Researcher: The binder covers a patch of loops and helix on a bacterial thiol reductase thioredoxin, where tryptophans lie among mostly positive charges.

The target: MTPPTPLPPYSPETLGRAEADALPGPTVLEFGANWCSICQGATPAIAEALAGKALRHLRIEDGRGRPLGRAYGVKLWPTLVMLQDGREVARVVRPQGPQDVTTALATLTG

The starting 87-residue minibinder: QEVEVREDERYVIIKLPEDVYQGPGANLYVNKETGKLEVRVKDENGREDAMNVPLKHLAMMFDDEEDAQKVKRAAERALRRYGLLNQ

In silico complex, binder last:
């Protein structure tokens, strides 16, 4: 399967930090912006790494007026925050290929 | 009050306040020929990444509205100085 399903655009956050801390199982919170050219360039690697994985993947707008990225201390886009039962176990900042993401995914589920 | 600005042959270079979402130490490059805006930042390994930033989205990159306005004013002044602002 060469072409993975396209990832959805970043959208406004639908949960706050307390709700994220309560999410069960493996979750990837991906912070960025739709106009961000670095985010656009990284999307294929992220899509490849996450394809077929049994996890929750949320693509969340970050920037002024978006408190969730601030709550996770996001400073660069894109940043993937990897949660296991709401606890951050890894993060990837500006992945340069799918292996950067898959290496960090190994921290999920143990 | 105002952001630090320097200039080289091709760019007006604006030092960004620390609350910019593309990381500390970032600079905004205003291309004197095209008016294109790029945020450039070096990562921990010294590698420089560049991200195009439309002027209309520039303010969204800062937590502090005063910082956003300082940078926007500096960018607009640079663009106006080189005849690239009014489109």
């Amino acid at each position: 399967m060469t072409p993975p399903t396209p990832l959805p655009p970043y959208s406004p956050e639908t949960l706050g930090r307390a709700e994220a801390d309560a999410l069960p199982g493996p979750t990837v919170l991906e912070f960025g912006a739709n106009w961000c050219s670095i985010c656009q360039g990284a999307t294929p690697a992220i899509a490849e790494a996450l394809a077929g994985k049994a996890l929750r993947h949320l693509r969340i707008e970050d920037g002024r007026g978006r408190p969730l990225g601030r709550a996770y201390g996001v400073k660069l886009w894109p940043t993937l925050v990897m949660l296991q039962d709401g606890r951050e176990v890894a993060r990837v900042v500006r992945p340069q290929g799918p292996q950067d993401v898959t290496t960090a995914l190994a921290t999920l589920t143990g | 009050q105002e952001v630090e600005v320097r200039e080289d042959e091709r760019y007006v270079i604006i030092k960004l306040p620390e609350d910019v979402y593309q990381g500390p130490g970032a600079n905004l490059y205003v291309n004197k020929e095209t008016g294109k805006l790029e945020v450039r930042v070096k990562d921990e390994n010294g590698r420089e990444d560049a991200m195009n930033v439309p002027l209309k989205h520039l303010a969204m990159m800062f937590d502090d509205e005063e910082d956003a306005q300082k940078v926007k004013r500096a960018a607009e002044r640079a663009l106006r100085r080189y005849g690239l602002l009014n489109q």

Modeller: Every structure and outcome here is a computed prediction, not a measurement. Each mutant carries binder substitutions and is compared with the parent sequence, the best design so far.

Researcher: True or false: Asp49Glu would cost some binding.

Modeller: False; predicted binding is retained. Either acid on strand 5 forms a salt bridge with target Arg94, so the extra length seems unimportant. Asp49 stays.

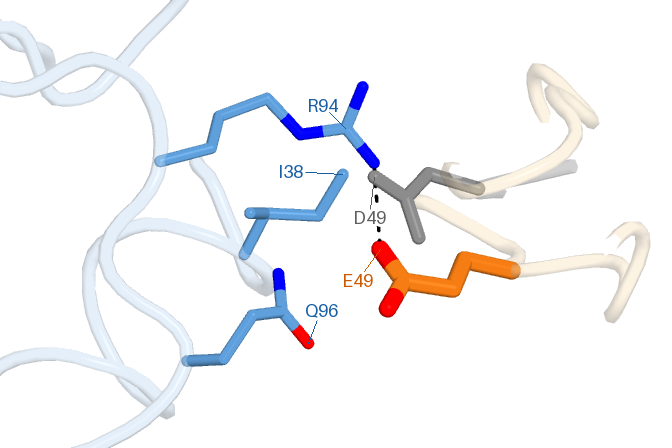
Asp49Glu near target Arg94, with the old side chain gray, the new one orange and target residues blue. Here and below, any dashes link polar atoms that lie close in one sampled model; a bond that most other predictions lack is treated as absent in the text.

Researcher: Is Tyr21Glu harmful or helpful?

Modeller: Harmful, in the prediction. This loop tyrosine hydrogen-bonds to the target's Gly63 backbone and rests against its Arg64, Arg70 and Trp77. Glutamate has no reliably predicted position, suggesting that negative charge cannot replace the ring's packing.

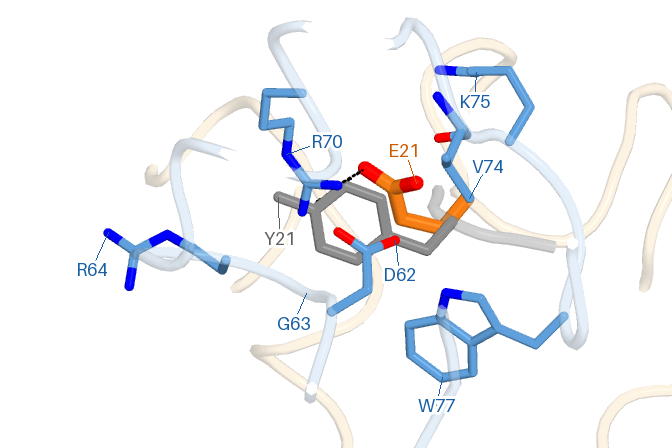
Tyr21Glu with target Gly63, Arg64, Arg70 and Trp77.

Researcher: Should Asn52Phe bind worse than the parent sequence?

Modeller: No, it is expected to bind similarly. Asn52, on strand 5, makes a backbone hydrogen bond with target Ser37, whereas phenylalanine only grazes target Trp35 and Ser37. That bond seems dispensable, though Asn52 stays.

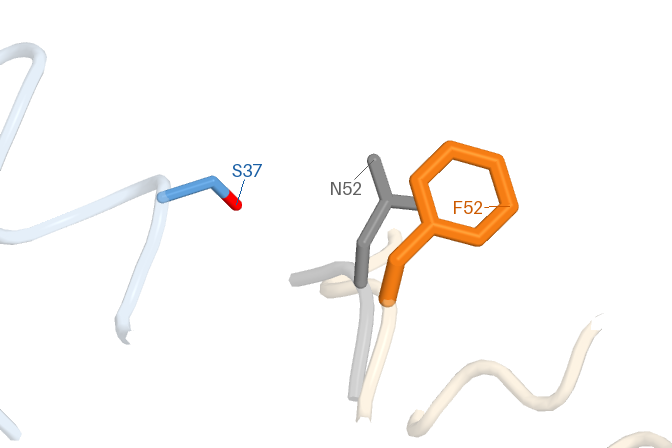
Asn52Phe beside target Ser37.

Researcher: Is Tyr21Arg/Asp49Ile/Asp63Glu an upgrade or a downgrade?

Modeller: Neither; a predicted sideways move, so it is not adopted. Arg21 still lies against target Trp77, pairs with target Asp62 and bonds to the target's Val74 backbone, but approaches its like-charged Arg70. Ile49 trades a salt bridge for packing on target Ile38 and Arg94, and loop residue 63 loses its bridge to target Arg70. Gains and losses may cancel.

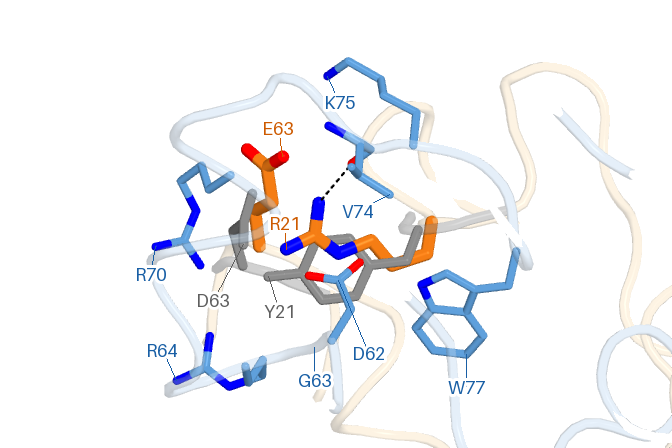
Tyr21Arg/Asp63Glu with target Asp62, Arg70, Val74 and Trp77.

Researcher: What is the expected effect of Val41Thr?

Modeller: It is expected to enhance binding greatly, and enters the parent sequence. Valine on strand 4 scarcely reaches target Arg94. Threonine, similar in size but bearing a hydroxyl, hydrogen-bonds to it and packs against target Leu76. Binder Tyr21 and Arg47 also gain contact with target Asp62 and Gln96, respectively, which may contribute.

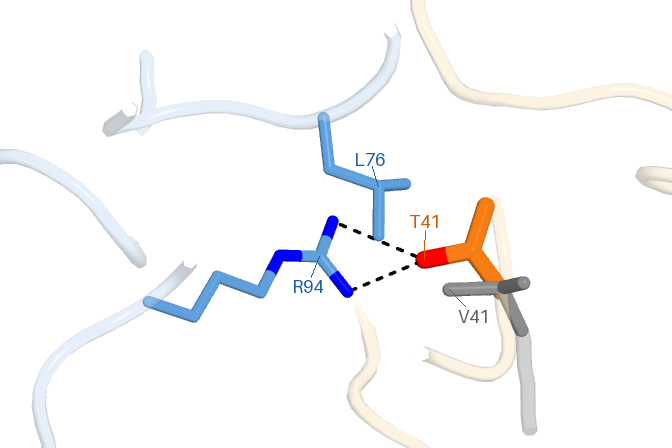
Val41Thr with target Leu76 and Arg94.

Researcher: True or false: Asp43Val/Ala50Val/Met60Glu would weaken binding.

Modeller: False; predicted binding improves, and all three carry forward. On helix 1, Glu60 keeps the backbone bond with target Arg64, gives up methionine's packing there and adds a hydrogen bond to target Trp35. Strand positions 43 and 50 remain marginal contacts, while binder Thr41 loses its new interactions. No single substitution can take the credit.

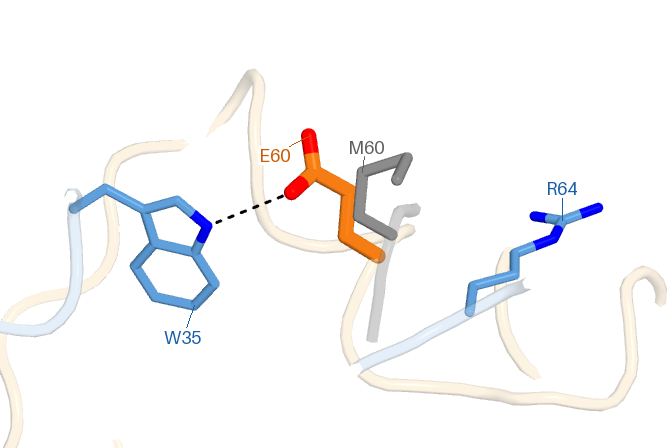
Met60Glu with target Trp35 and Arg64.

Researcher: Does Ala68Phe harm or help the complex?

Modeller: It is predicted to help, and is kept. Either residue on helix 2 only brushes target Arg64, so the benefit may be indirect: binder Asp19 and Phe62 gain backbone hydrogen bonds to target Arg70 and Arg64, respectively.

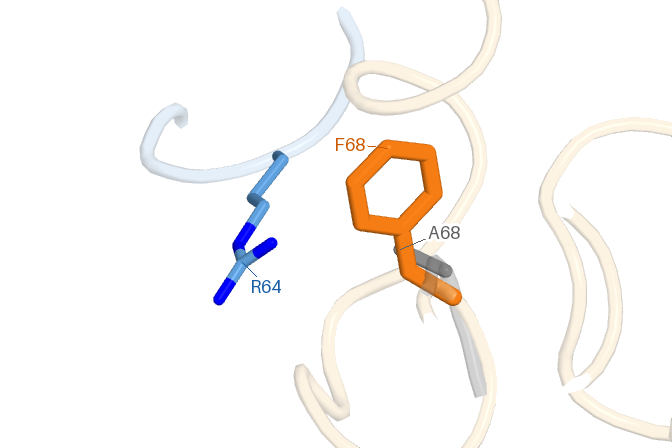
Ala68Phe near target Arg64.

Researcher: Should Glu65Ser bind less well than this parent sequence?

Modeller: Yes, far less well by prediction. Glu65, on helix 2, lies against target Arg64 and forms a salt bridge with it. Short, uncharged serine does neither. Binder Asp19 and Tyr21 also lose hydrogen bonds to target Arg70.

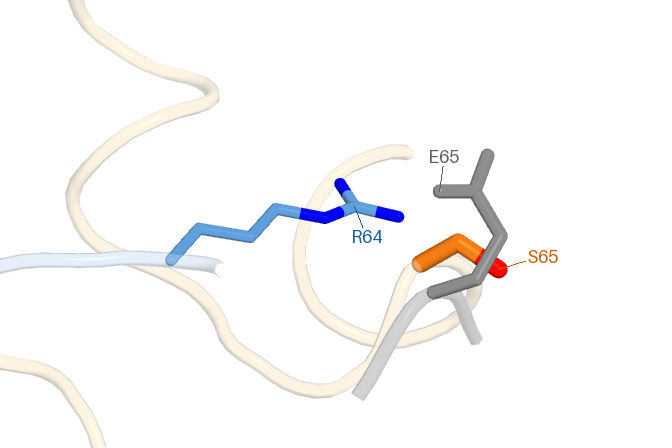
Glu65Ser beside target Arg64.

Researcher: Upgrade or downgrade: Tyr21Leu/Val53Ile/Asp63Gly?

Modeller: A large predicted downgrade. Leu21 preserves some packing but neither of tyrosine's hydrogen bonds, and Gly63 forfeits the salt bridge to target Arg70. Loop residue 53 still meets target Trp35. The polar losses are plausible causes, but cannot be separated.

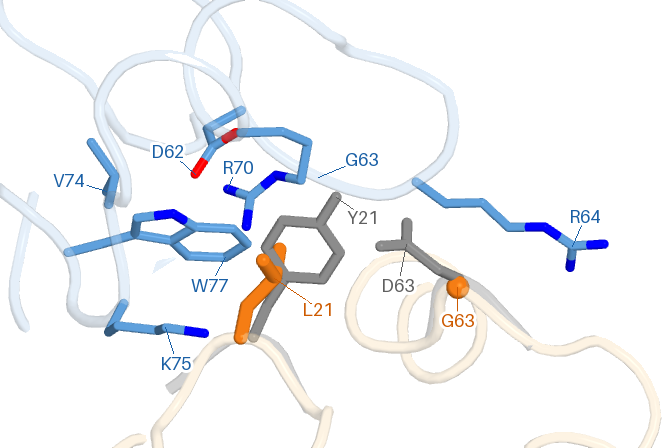
Tyr21Leu/Asp63Gly with target Gly63, Arg70 and Trp77.

Researcher: What should Glu60Leu/Glu65Asp/Phe68Leu do to binding?

Modeller: It is expected to diminish binding sharply. Leu60 replaces the hydrogen bond to target Trp35 with packing. Asp65 keeps the salt bridge to target Arg64 but loses the packing, and Leu68 has no stable target contact. Keeping that charge pair is apparently insufficient in this combination.

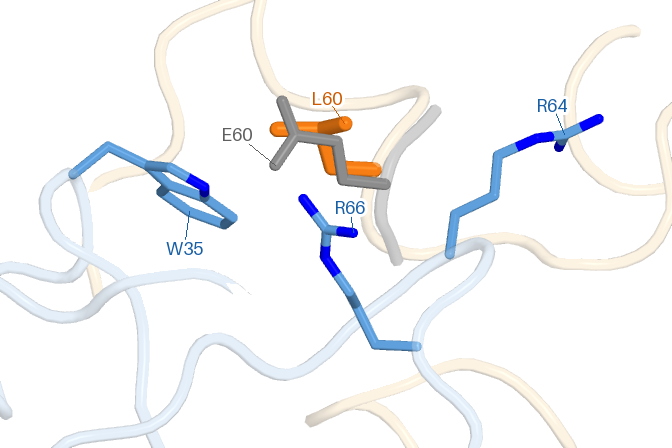
Glu60Leu with target Trp35, Arg64 and Arg66.

Researcher: True or false: Val43Gly/Phe62Tyr/Asp64Glu would cost binding.

Modeller: True, and the predicted loss is large. Loop residue 62 loses its backbone bond to target Arg64, position 43 loses its faint contacts, and binder Tyr21 packs less extensively. Neither acid at binder position 64 steadily engages the target. Glycine might also loosen strand 4, but the blame cannot be divided.

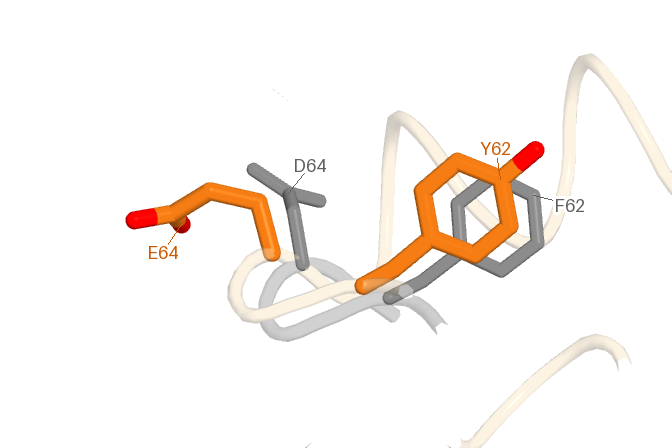
Phe62Tyr/Asp64Glu, with no target residue near enough to draw.

Researcher: Is Met51Tyr harmful or helpful?

Modeller: Very harmful, as modelled. Both residues reach from strand 5 to target Trp35, Cys36 and Ile38, so those contacts do not explain it. The rigid ring may fit less well than flexible methionine and shift the binder, whose Asp19 and Tyr21 lose hydrogen bonds.

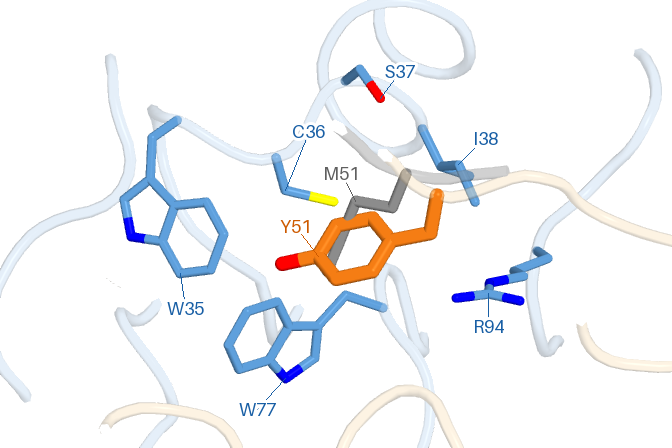
Met51Tyr with target Trp35, Cys36 and Ile38.

Researcher: Should Gln22Tyr bind worse than the parent sequence?

Modeller: Yes, predicted binding is far worse. This loop glutamine nestles against target Leu76 and Trp77 and hydrogen-bonds to the target's Trp77 backbone and Arg94. Tyrosine retains only the backbone pairing with target Lys75, suggesting that the site suits a slender amide.

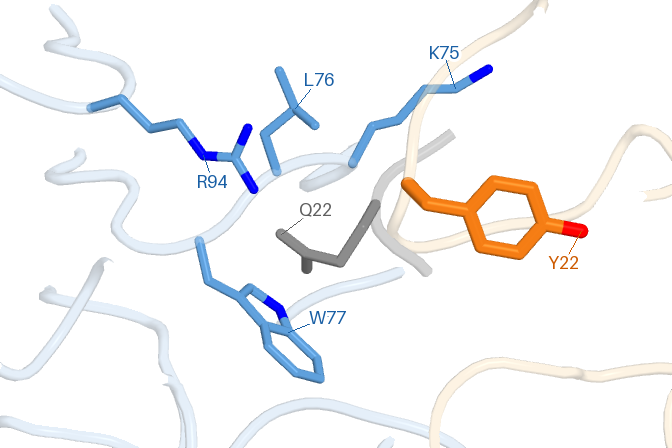
Gln22Tyr with target Lys75, Leu76, Trp77 and Arg94.

Researcher: Is Tyr21Gln an upgrade or a downgrade?

Modeller: A predicted downgrade. Tyrosine's network with target Asp62, Gly63, Arg64, Arg70 and Trp77 gives way to contact with target Lys75 alone. Glutamine probably lacks the broad surface to span that site.

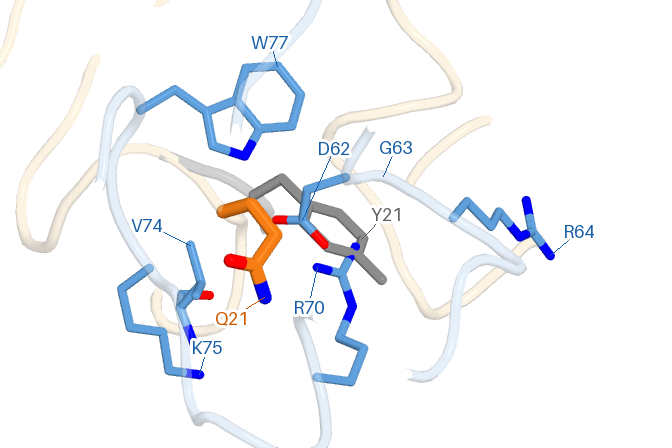
Tyr21Gln with target Gly63, Arg70, Lys75 and Trp77.

Researcher: What effect is expected from His57Ile?

Modeller: Weaker binding is expected. Both helix 1 residues touch target Trp35, but binder Glu60 exchanges its bond to that tryptophan for a salt bridge with target Arg66. Histidine's flat ring may suit this spot better than a branched chain.

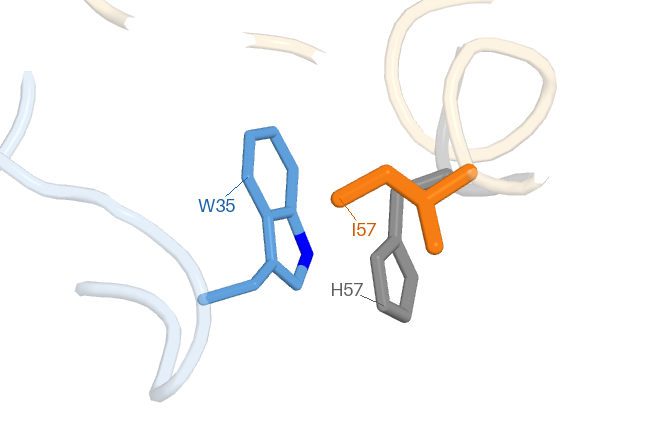
His57Ile beside target Trp35.

Researcher: True or false: Glu60Gln would sacrifice some binding.

Modeller: False; predicted binding holds. Glutamine preserves the bonds to target Trp35 and the Arg64 backbone, so the charge seems unnecessary. Added bonds to target Glu61 and Asp62 bring no clear benefit, and Glu60 stays.

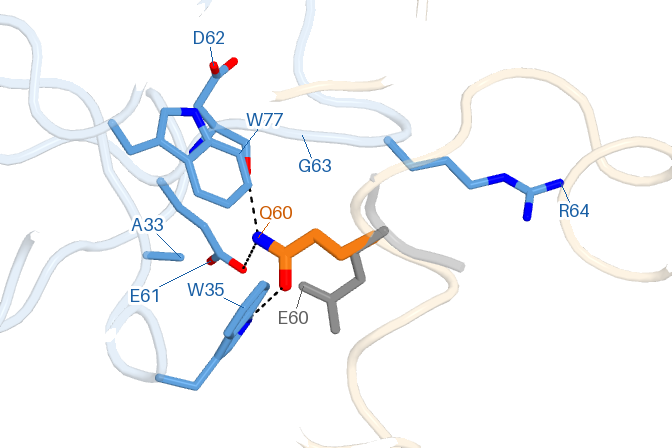
Glu60Gln with target Trp35, Glu61, Asp62 and Arg64.

Researcher: Does Tyr21Ala/Val53Leu/Glu65Gln harm or help?

Modeller: It harms predicted binding greatly. Ala21 loses tyrosine's network and Gln65 loses the salt bridge and packing with target Arg64, while Leu53 maintains contact with target Trp35. Either loss could matter.

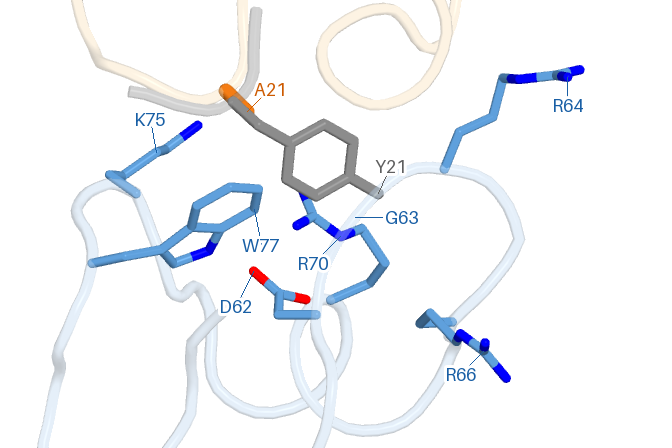
Tyr21Ala with target Arg64, Arg70, Lys75 and Trp77.

Researcher: Should Gln22Val/Gly23Tyr/Val43Tyr bind worse than the parent sequence?

Modeller: Yes, much worse in the prediction. Val22 keeps only packing against target Trp77, which binder Tyr21 loses. Tyr23, replacing a peripheral loop glycine, takes over contacts with target Lys75 and Leu76, and Tyr43 hydrogen-bonds to target Arg94. These replacements apparently fail to compensate.

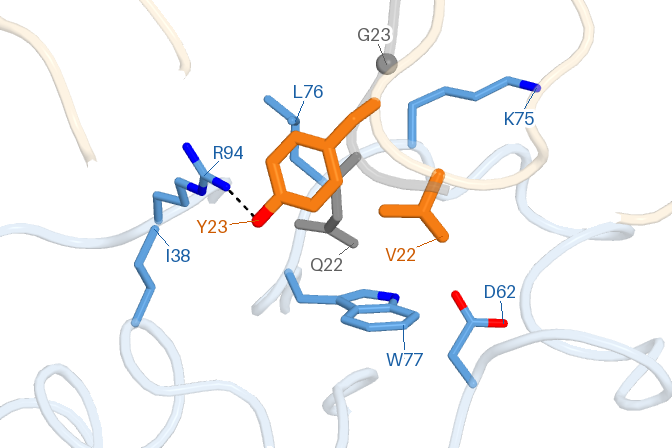
Gln22Val/Gly23Tyr with target Lys75, Leu76, Trp77 and Arg94.

Researcher: Which design is best overall?

Modeller: The one carrying Val41Thr/Asp43Val/Ala50Val/Met60Glu/Ala68Phe, with a confidently modelled interface and far better predicted binding than the start.

Its sequence: QEVEVREDERYVIIKLPEDVYQGPGANLYVNKETGKLEVRTKVENGREDVMNVPLKHLAEMFDDEEDFQKVKRAAERALRRYGLLNQ

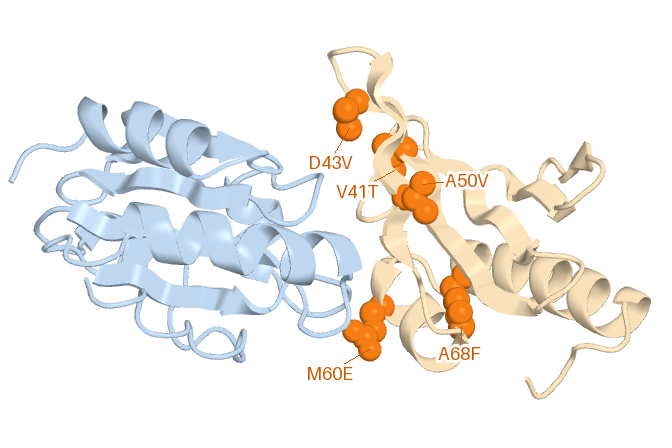
The final complex, with the target pale blue, the binder pale orange and side chains that differ from the start as orange spheres.

Researcher: What does this target want from a binder?

Modeller: The predictions favor side chains that combine packing with polar bonds: Tyr21 among target Arg64, Arg70 and Trp77, Gln22 along the target's Lys75 to Trp77 loop, and Glu65 against target Arg64. Acids at binder positions 49 and 63 pair with target Arg94 and Arg70, though neither is shown to be essential.

Around target Trp35, they favor flexible Met51, the His57 ring and a hydrogen-bonding glutamate or glutamine at 60, with binder Val53 and Met61 adding hydrophobic contact. Small, polar Thr41 and aromatic Phe68 each improve predicted binding despite little direct contact in the final complex.

They argue against tyrosine at 22 or 51, isoleucine at 57, serine at 65 and smaller replacements for Tyr21. Arginine is the only alternative tried at 21 that holds level, and only alongside other substitutions.